The starting design is a nanobody set against a putative plasmid stabilization system family toxin from Alphaproteobacteria. Its CDR2 lies against the target's helices and first strand, CDR1 hydrogen-bonds beside it, and CDR3 reaches toward the target's C-terminal end.

Target sequence: MRPFVLTRQAETALQEIARWTAETFGPRQARRYGQELIDGCTALADGRALSRPCRRLIDPALPEDLRFARVGRHFIVFIDAPDRITVVDVLHVRADLPRRLAALGDDTP

Starting nanobody: DVQLVESGGGLVQAGGSLRLSCAASGFTFSEYSMYWGRQAPGKGREWVSFISRDGVFTAYASSVKGRFTISRDNAKNTLYLQMNNLKPEDTALYYCAKVRSNRLYADISWGQGTQVTVSS

Folding the sequences together gives this model.
Amino acid sequence: MRPFVLTRQAETALQEIARWTAETFGPRQARRYGQELIDGCTALADGRALSRPCRRLIDPALPEDLRFARVGRHFIVFIDAPDRITVVDVLHVRADLPRRLAALGDDTP
Amino acid sequence: DVQLVESGGGLVQAGGSLRLSCAASGFTFSEYSMYWGRQAPGKGREWVSFISRDGVFTAYASSVKGRFTISRDNAKNTLYLQMNNLKPEDTALYYCAKVRSNRLYADISWGQGTQVTVSS
């Protein structure tokens, strides 16, 4: 069973989503939705949820192991490795993914 | 200078409880999500639990869900793991962890570990 790991950008994204949700729908919904996003990360790490390759569907310059999956109204964007997933961003489903992810193509290890 | 020091381990009979603590220093504790992991004899390290930086969101490995509770006190720079209904398979060295990351990958900083031994 693989862990998920959050980058600083992913943690910041989750915090901003929670703040916006609390302001718009109240603190109970913010906690419920934030937990849904975290549960999605767990499911992706366990191989229990489907994901799609960013290279094929978004931009061929992106890393081969970069994937995305929808949870609620957001995409979880992550690096898929044998020993863990690394969540690199959490983006609204209406975000311009090619634009938001473009920089990751130059930083591939 | 990141320091993570676990304590609270010990020998306990099956069905018993322990509370682990992790004292953190050398970084701004409240800005980081934190993790518990464990390593049983002869096995690789496995993750146990996650808590978000503000303590609101948690996740658990399926083997411990419902029995273990992660929590944090950001004022005391301390992470906790309450372990209830302990089983012999929970016997392991337990570590807390902080993630250092850039855009695409993360390094995990582990503590020294505290031994939990659950007897039948």
């Amino acid at each position: 069973m693989r862990p998920f790991v959050l980058t600083r950008q992913a943690e910041t994204a989750l915090q901003e989503i929670a703040r916006w949700t609390a302001e718009t729908f109240g603190p109970r919904q913010a906690r419920r939705y934030g937990q849904e996003l975290i549960d999605g990360c767990t499911a992706l790490a366990d191989g229990r949820a489907l994901s799609r390759p960013c290279r094929r569907l978004i931009d061929p310059a992106l890393p081969e192991d970069l994937r995305f999956a929808r949870v609620g109204r957001h995409f979880i964007v992550f690096i898929d490795a044998p020993d863990r997933i690394t969540v690199v961003d959490v983006l609204h489903v209406r975000a311009d993914l090619p634009r938001r992810l473009a920089a990751l193509g130059d930083d591939t290890p | 200078d990141v320091q993570l020091v676990e304590s609270g381990g010990g020998l306990v009979q099956a069905g018993g409880s322990l509370r682990l603590s992790c004292a953190a220093s050398g970084f701004t504790f409240s800005e980081y999500s934190m993790y518990w992991g464990r390593q049983a004899p002869g096995k690789g390290r496995e993750w146990v639990s996650f808590i978000s930086r503000d303590g609101v969101f948690t996740a658990y490995a399926s083997s411990v869900k419902g029995r273990f509770t992660i929590s944090r006190d950001n004022a005391k720079n301390t992470l906790y793991l309450q372990m209830n209904n302990l089983k012999p398979e929970d016997t392991a060295l337990y570590y807390c962890a902080k993630v250092r990351s850039n855009r695409l990958y993360a390094d995990i900083s582990w503590g020294q570990g505290t031994q939990v031994t659950v007897s039948s």

Residues are numbered sequentially along each chain, not by an antibody scheme. All structures here are computed, and each outcome is judged from the modelled interface rather than measured. Every candidate is made from and compared with the parent, meaning the best design so far.

Problem: What follows from F57→T/I108→S, in the binder's CDR2 and CDR3?

Solution: The modelled interface deteriorates sharply. In the parent, F57 rests on target A18, G34 and I38, and I108 lies against target R84. The candidate has no reliable placement, perhaps because small polar side chains cannot cover those surfaces. The starting design remains the parent.

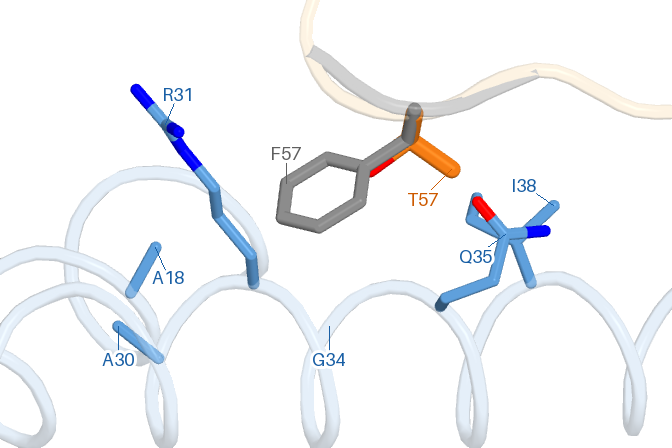
F57→T overlaid on the parent's pose near target A18, G34 and I38, with the old side chain gray, the new one orange and target residues blue. Each close-up shows one of several predicted models, with close polar atoms joined by dashes; the description keeps to bonds found in a majority of the models.

Problem: How does the binder fare with E31→D/V99→W, in CDR1 and CDR3?

Solution: It is far less likely to bind, by the model. E31 only grazes target R8, while V99 sits against target V5. No convincing pose emerges. Tryptophan may be too bulky beside that strand, though the shorter acid is not tested separately.

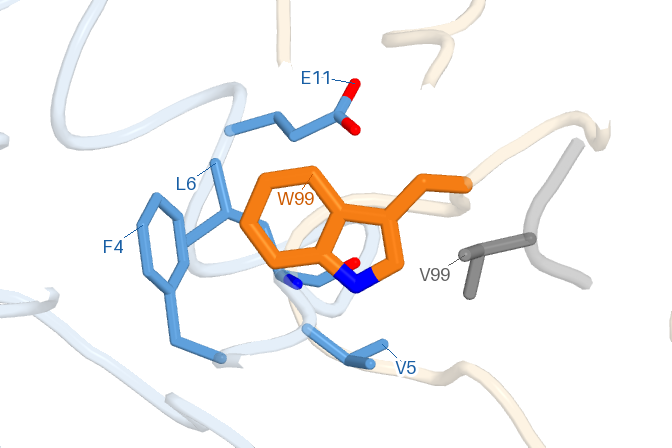
V99→W on the parent's pose, near target F4, V5 and L6.

Problem: What does S33→R/L104→Q do in the same two loops?

Solution: The pair is predicted to destabilize the complex severely. Binder S33 hydrogen-bonds to target E11, and binder L104 nestles against target I79, L104 and T108. Arginine might seem a natural partner for glutamate, but the candidate cannot be placed with confidence. Crowding or the loss of a nonpolar contact could be responsible.

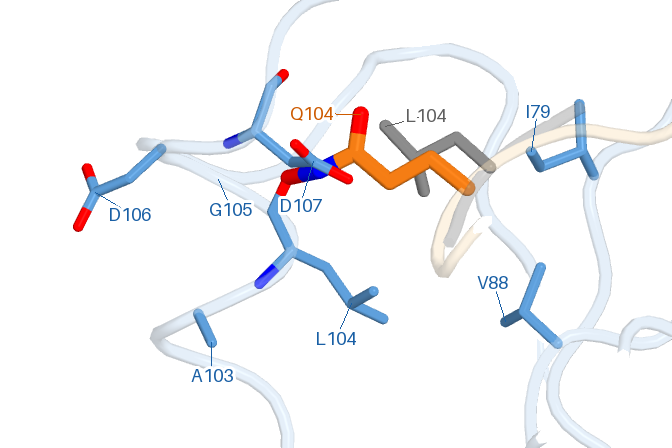
Binder L104→Q with target I79, V88 and L104.

Problem: Does S33→K/F50→M, in CDR1 and CDR2, help or hurt?

Solution: It is expected to reduce affinity greatly. The changes remove the hydroxyl that bonds to target E11 and the ring that covers target F4 and L6, and the pose becomes uncertain. Methionine is nonpolar too, but its flexible chain may substitute poorly for a flat ring.

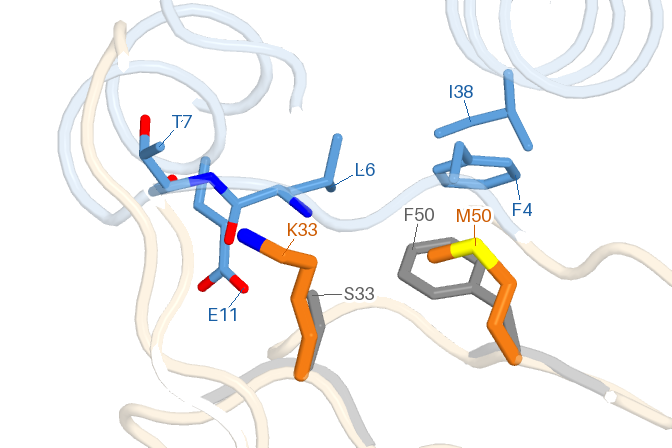
S33→K/F50→M on the parent's pose, near target F4, L6 and E11.

Problem: What happens with S33→A/I108→E?

Solution: By the model, binding becomes much less likely, with no dependable pose. Alanine cannot make serine's side-chain hydrogen bond to target E11. Glutamate could in principle pair with target R84, where isoleucine rests in the parent, but a nearby opposite charge does not guarantee a salt bridge.

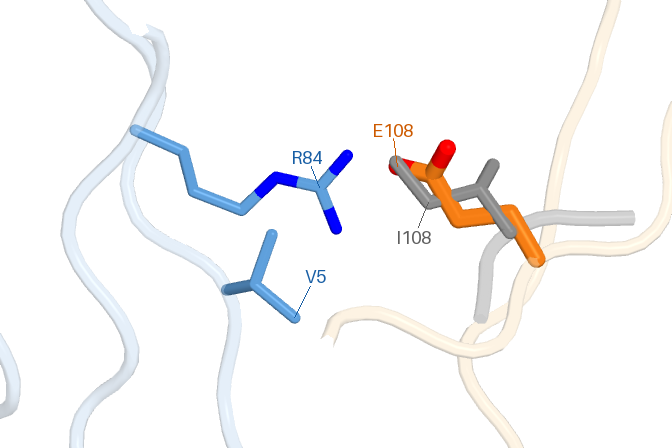
I108→E on the parent's pose, near target V5 and R84.

Problem: How does Y35→L/F57→D, in CDR1 and CDR2, compare with the parent?

Solution: A large drop in affinity is predicted. Leucine lacks the hydroxyl with which Y35 bonds to the backbone of target L6, and aspartate brings a charge to the nonpolar patch around target A18 and I38. Either could explain why the binder finds no clear position.

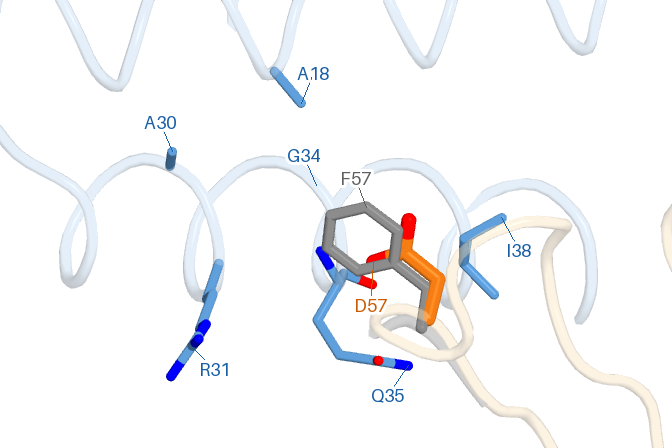
F57→D on the parent's pose, near target A18, G34 and I38.

Problem: What comes of A59→W/V99→M, in CDR2 and CDR3?

Solution: The modelled complex is strongly destabilized. The parent's A59 and V99 fit against target F4 and V5, respectively. Both replacements are larger, so they may crowd this strand, although there is no trustworthy pose to confirm it.

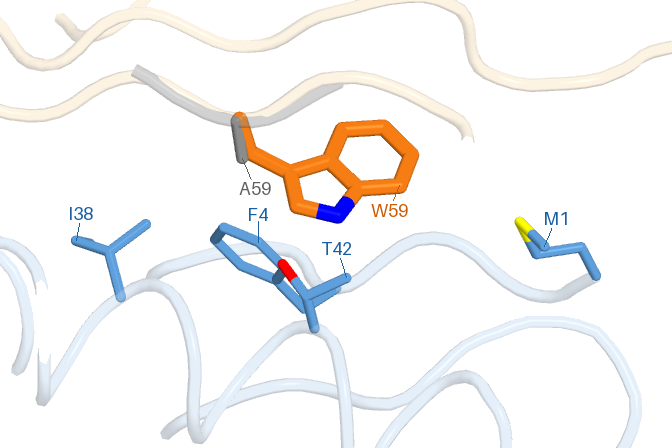
A59→W on the parent's pose, near target F4, I38 and T42.

Problem: What is the effect of S101→N/Y105→F, both in CDR3?

Solution: The modelled interface deteriorates. S101 touches target T7 and hydrogen-bonds to the backbone of target R8, while Y105 brushes target T86 and P109. Neither replacement holds a steady contact. Binder I108 gains packing against target V5, apparently too little to compensate.

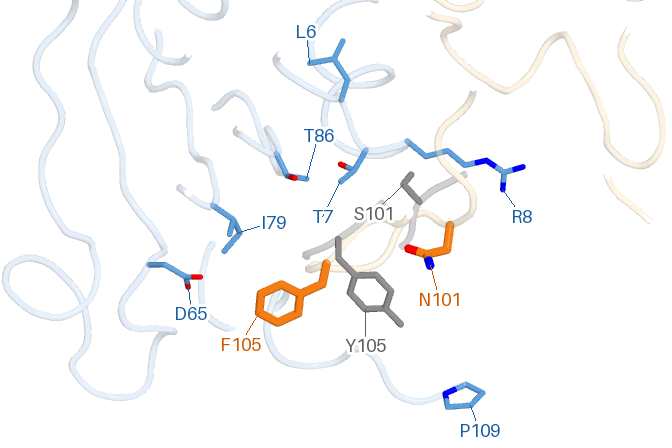
S101→N/Y105→F with target T7, R8, T86 and P109.

Problem: Where does F57→S/L104→V leave the design?

Solution: It is much less likely to bind, according to the model, and has no settled pose. Serine gives up the ring lying across the target helices, and valine shortens the side chain that reaches target I79 and L104. Lost nonpolar contact is a plausible cause.

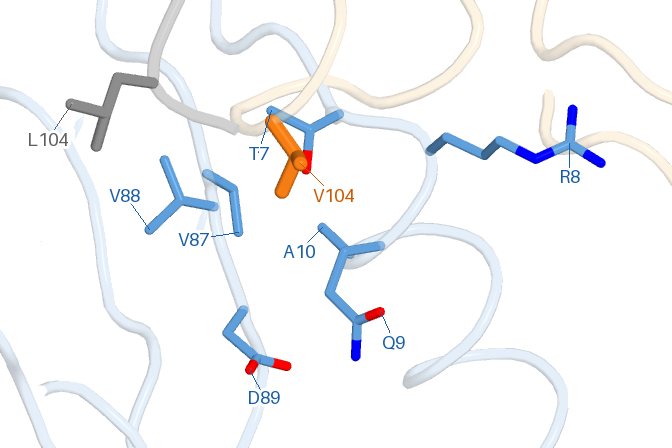
Binder L104→V on the parent's pose, with target T7, R8 and V88.

Problem: How does F50→L/R53→N, within CDR2, turn out?

Solution: Predicted affinity falls steeply. F50 covers target F4 and L6, while R53 lies along target E11 and Q15 and hydrogen-bonds to the latter. The smaller replacements may fall short of these partners, and the candidate cannot be reliably positioned.

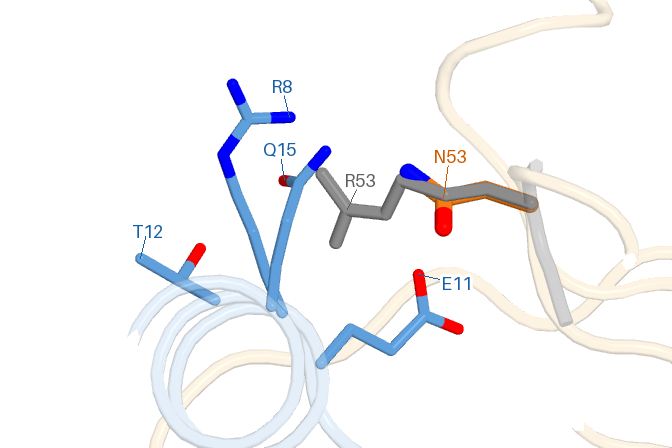
R53→N on the parent's pose, near target E11 and Q15.

Problem: What about S33→K/N102→Q, in CDR1 and CDR3?

Solution: This pair is predicted to destabilize the complex greatly, leaving no credible pose. N102 only skims target T7, so suspicion falls on losing the bond from S33 to target E11. Arginine, lysine and alanine at binder position 33 all accompany large losses, though always alongside another change.

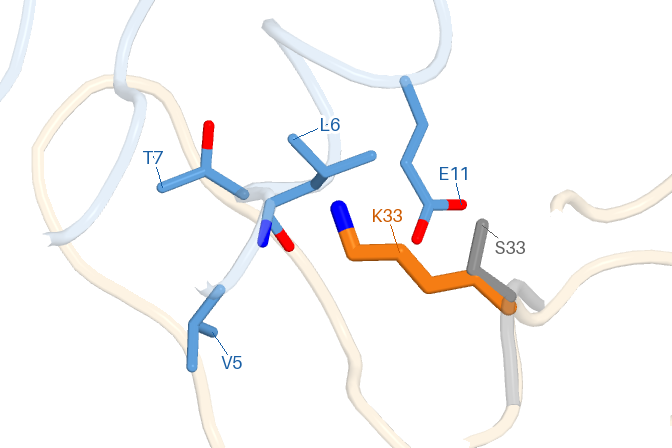
S33→K on the parent's pose, near target L6, T7 and E11.

Problem: How does CDR2 respond to F57→T/A59→H?

Solution: The modelled interface deteriorates badly, and the binder's placement is unresolved. Threonine offers less surface to target A18, G34 and I38, while histidine puts a larger, polar ring where alanine meets target F4. The pair may leave a gap at one site and crowd the other.

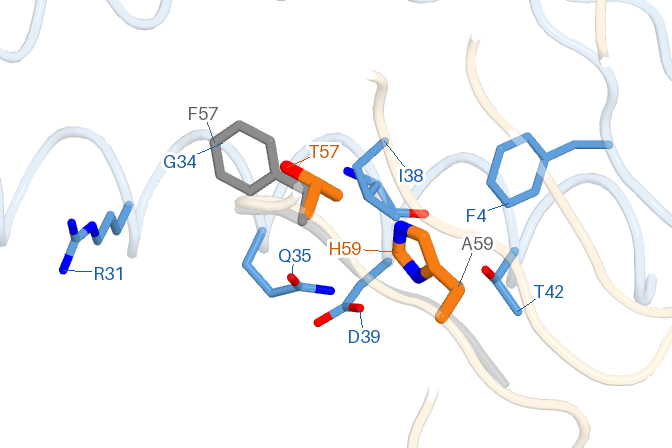
F57→T/A59→H on the parent's pose, near target F4, G34 and I38.

Problem: What results from S101→H/R103→Q, in CDR3?

Solution: The changes are expected to reduce affinity. H101 stays engaged, touching target T7 and R8 and bonding to the backbone of target L6 instead of R8. However, R103 packs against target L104 and forms a salt bridge with target D107, whereas neutral Q103 makes only glancing contacts. That loss may outweigh what histidine offers.

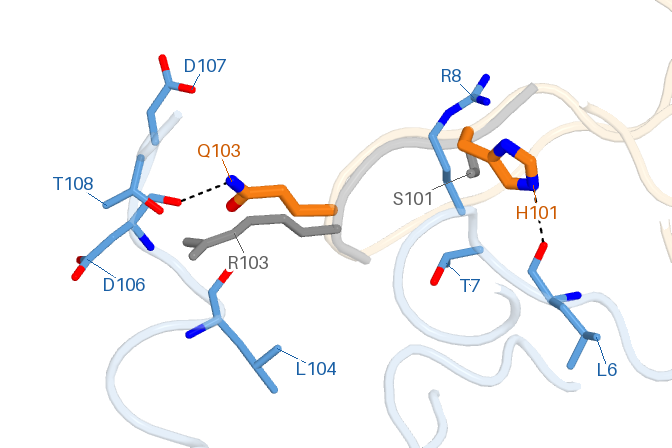
S101→H/R103→Q with target T7, R8, L104 and D107.

Problem: What does F57→W/Y105→N do, in CDR2 and CDR3?

Solution: It is expected to enhance affinity. W57 keeps the contacts with target A18, G34 and I38, adds target L14 and Q35, and hydrogen-bonds to the backbone of target R31. Tryptophan's broader ring and NH donor appear to suit this helical surface. N105, like the tyrosine before it, hardly meets the target, so W57 is the likelier contributor, although it is not tested alone.

Elsewhere, binder Y32 gains contact with target R8 and binder W47 with target F4, while binder S101 leaves target T7. This candidate becomes the parent.

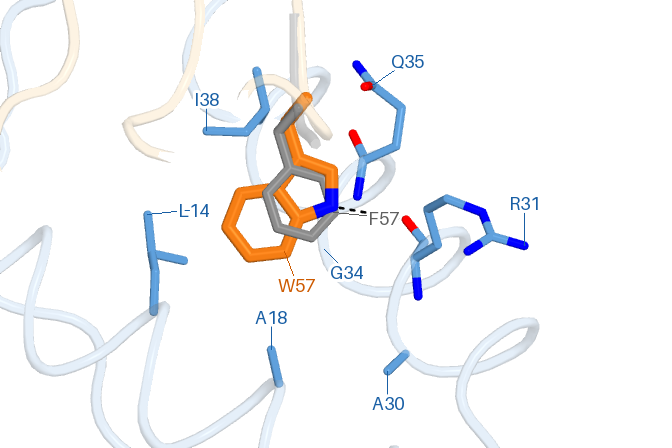
F57→W with target L14, A18, R31, G34, Q35 and I38.

Problem: How does this parent take Y35→M/R103→K?

Solution: Its modelled interface deteriorates greatly, and the pose shifts. Y35 packs against target V5 and bonds to the backbone of target L6, but M35 merely grazes target P3 and V5. K103 bonds to the backbone of target D106 and loses arginine's salt bridge with target D107, so keeping a charge need not keep its interaction. Binder Y32, S33 and W47 also lose contacts, and neither change is kept.

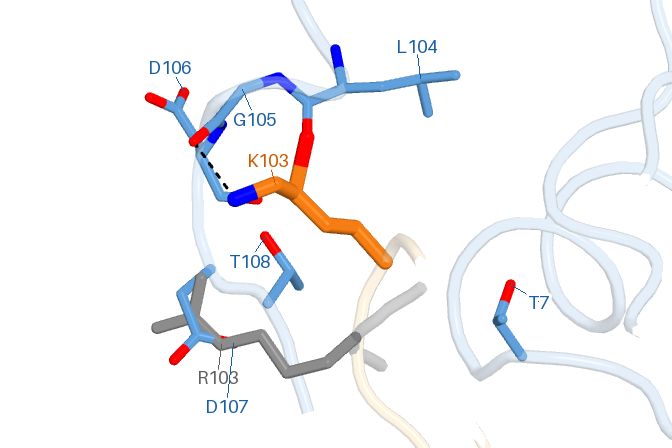
R103→K with target L104, D106 and D107.

Problem: What follows from F50→Y/S101→G?

Solution: The pair is predicted to stabilize the complex. Y50 preserves the ring's contacts with target F4, L6 and I38. Where S101 only brushes target R8 in the parent, G101 forms a backbone-to-backbone hydrogen bond with it. The backbone of binder N102 also bonds to target T7 and Q9, though binder I108 loses its packing against target R84. Glycine's flexibility may let the loop settle closer, but the two changes cannot be credited separately. Both are carried forward.

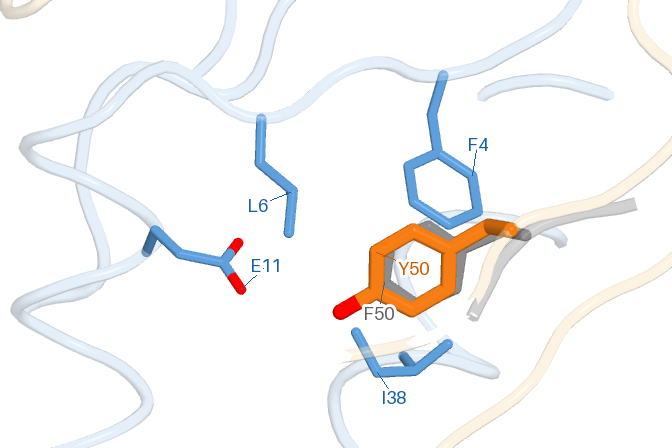
F50→Y with target F4, L6, E11 and I38.

Problem: What is the effect of V56→F/G101→Y, in CDR2 and CDR3?

Solution: The candidate is less likely to bind, by the model. F56 lies against target R31 just as valine does, gaining no new partner. Y101 touches target T7 but gives up glycine's backbone bond to target R8. Binder E31 also loses a backbone bond to that arginine, and binder W47 leaves target F4. These losses seem to outweigh relief from the like charges of binder R53 and target R8 sitting close together. The parent stands.

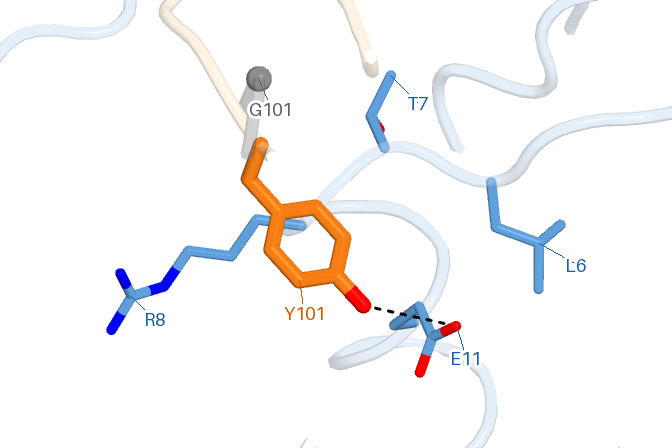
G101→Y with target L6, T7, R8 and E11.

Problem: How does Y35→I/V56→S fare?

Solution: Expected affinity drops sharply, and no reliable pose remains. Isoleucine cannot reproduce tyrosine's hydrogen bond to the backbone of target L6, and serine offers less nonpolar surface to target R31. The result fits a need for Y35 without isolating it, and the parent is unchanged.

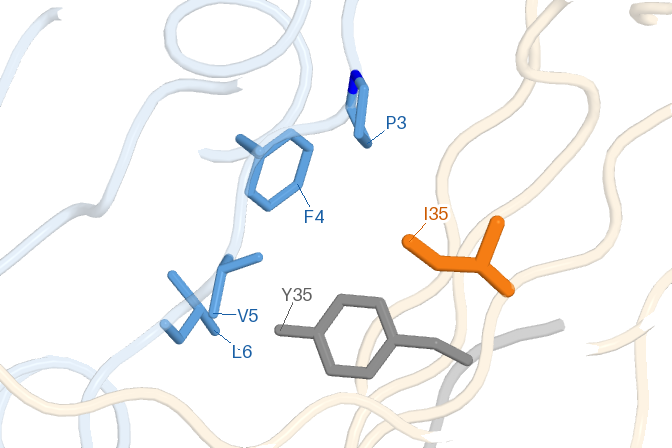
Y35→I with target P3, F4, V5 and L6.

Problem: What comes of G101→Y/I108→L, both in CDR3?

Solution: The modelled interface improves, and both changes are kept. Y101 trades glycine's backbone bond for packing across target T7, R8 and E11. L108 settles against target V5, which isoleucine only grazes. Binder D107 gains a salt bridge with target R84, binder W47 reaches target T42, and binder Y35 bonds to the backbone of target F4 while leaving V5. Binder E31 and Y32 lose their contacts with target R8.

The same G101→Y, on the same parent, accompanies a loss when paired with V56→F, so the partner change matters. Leucine's different branching may help CDR3 seat itself, or F56 may be the burden in the other pair.

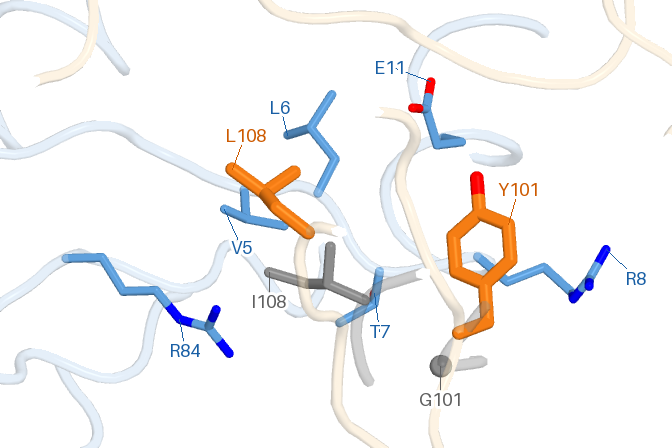
G101→Y/I108→L with target V5, T7, R8, E11 and R84.

This candidate is the best overall. It differs from the start by F50→Y/F57→W/S101→Y/Y105→N/I108→L, has a confidently modelled interface, and is predicted to be far more likely to bind.

Final nanobody: DVQLVESGGGLVQAGGSLRLSCAASGFTFSEYSMYWGRQAPGKGREWVSYISRDGVWTAYASSVKGRFTISRDNAKNTLYLQMNNLKPEDTALYYCAKVRYNRLNADLSWGQGTQVTVSS

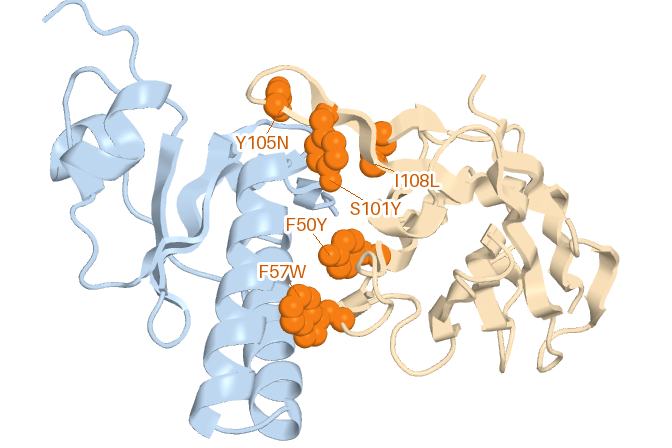
The whole final complex, with the target pale blue, the binder pale orange and side chains that differ from the start as orange spheres.

Against this target, the predictions favor an aromatic CDR2. Tryptophan at binder position 57 covers the helical patch of target L14, A18, G34 and I38 and adds a hydrogen bond, while tyrosine or phenylalanine at binder position 50 covers target F4 and L6. Around them, binder V56 rests on target R31, the backbone of binder T58 bonds to target Q35, and framework W47 meets target M1, P3 and T42.

In CDR1, the model prefers two hydroxyls, with S33 bonding to target E11 and Y35 to the backbone of the target's first strand. In CDR3, it favors Y101 across target T7, R8 and E11 together with L108 on target V5, while the binder's acidic D107 and the backbone of its A106 hold target R84.

The predictions argue against small polar or charged residues at binder position 57, against replacing S33 or Y35, and against extra bulk at A59 or V99. Replacing binder R103 or L104 also accompanies losses, though neither is among the final design's main contacts. Because every change comes paired with another, these preferences are best supported in the combinations shown.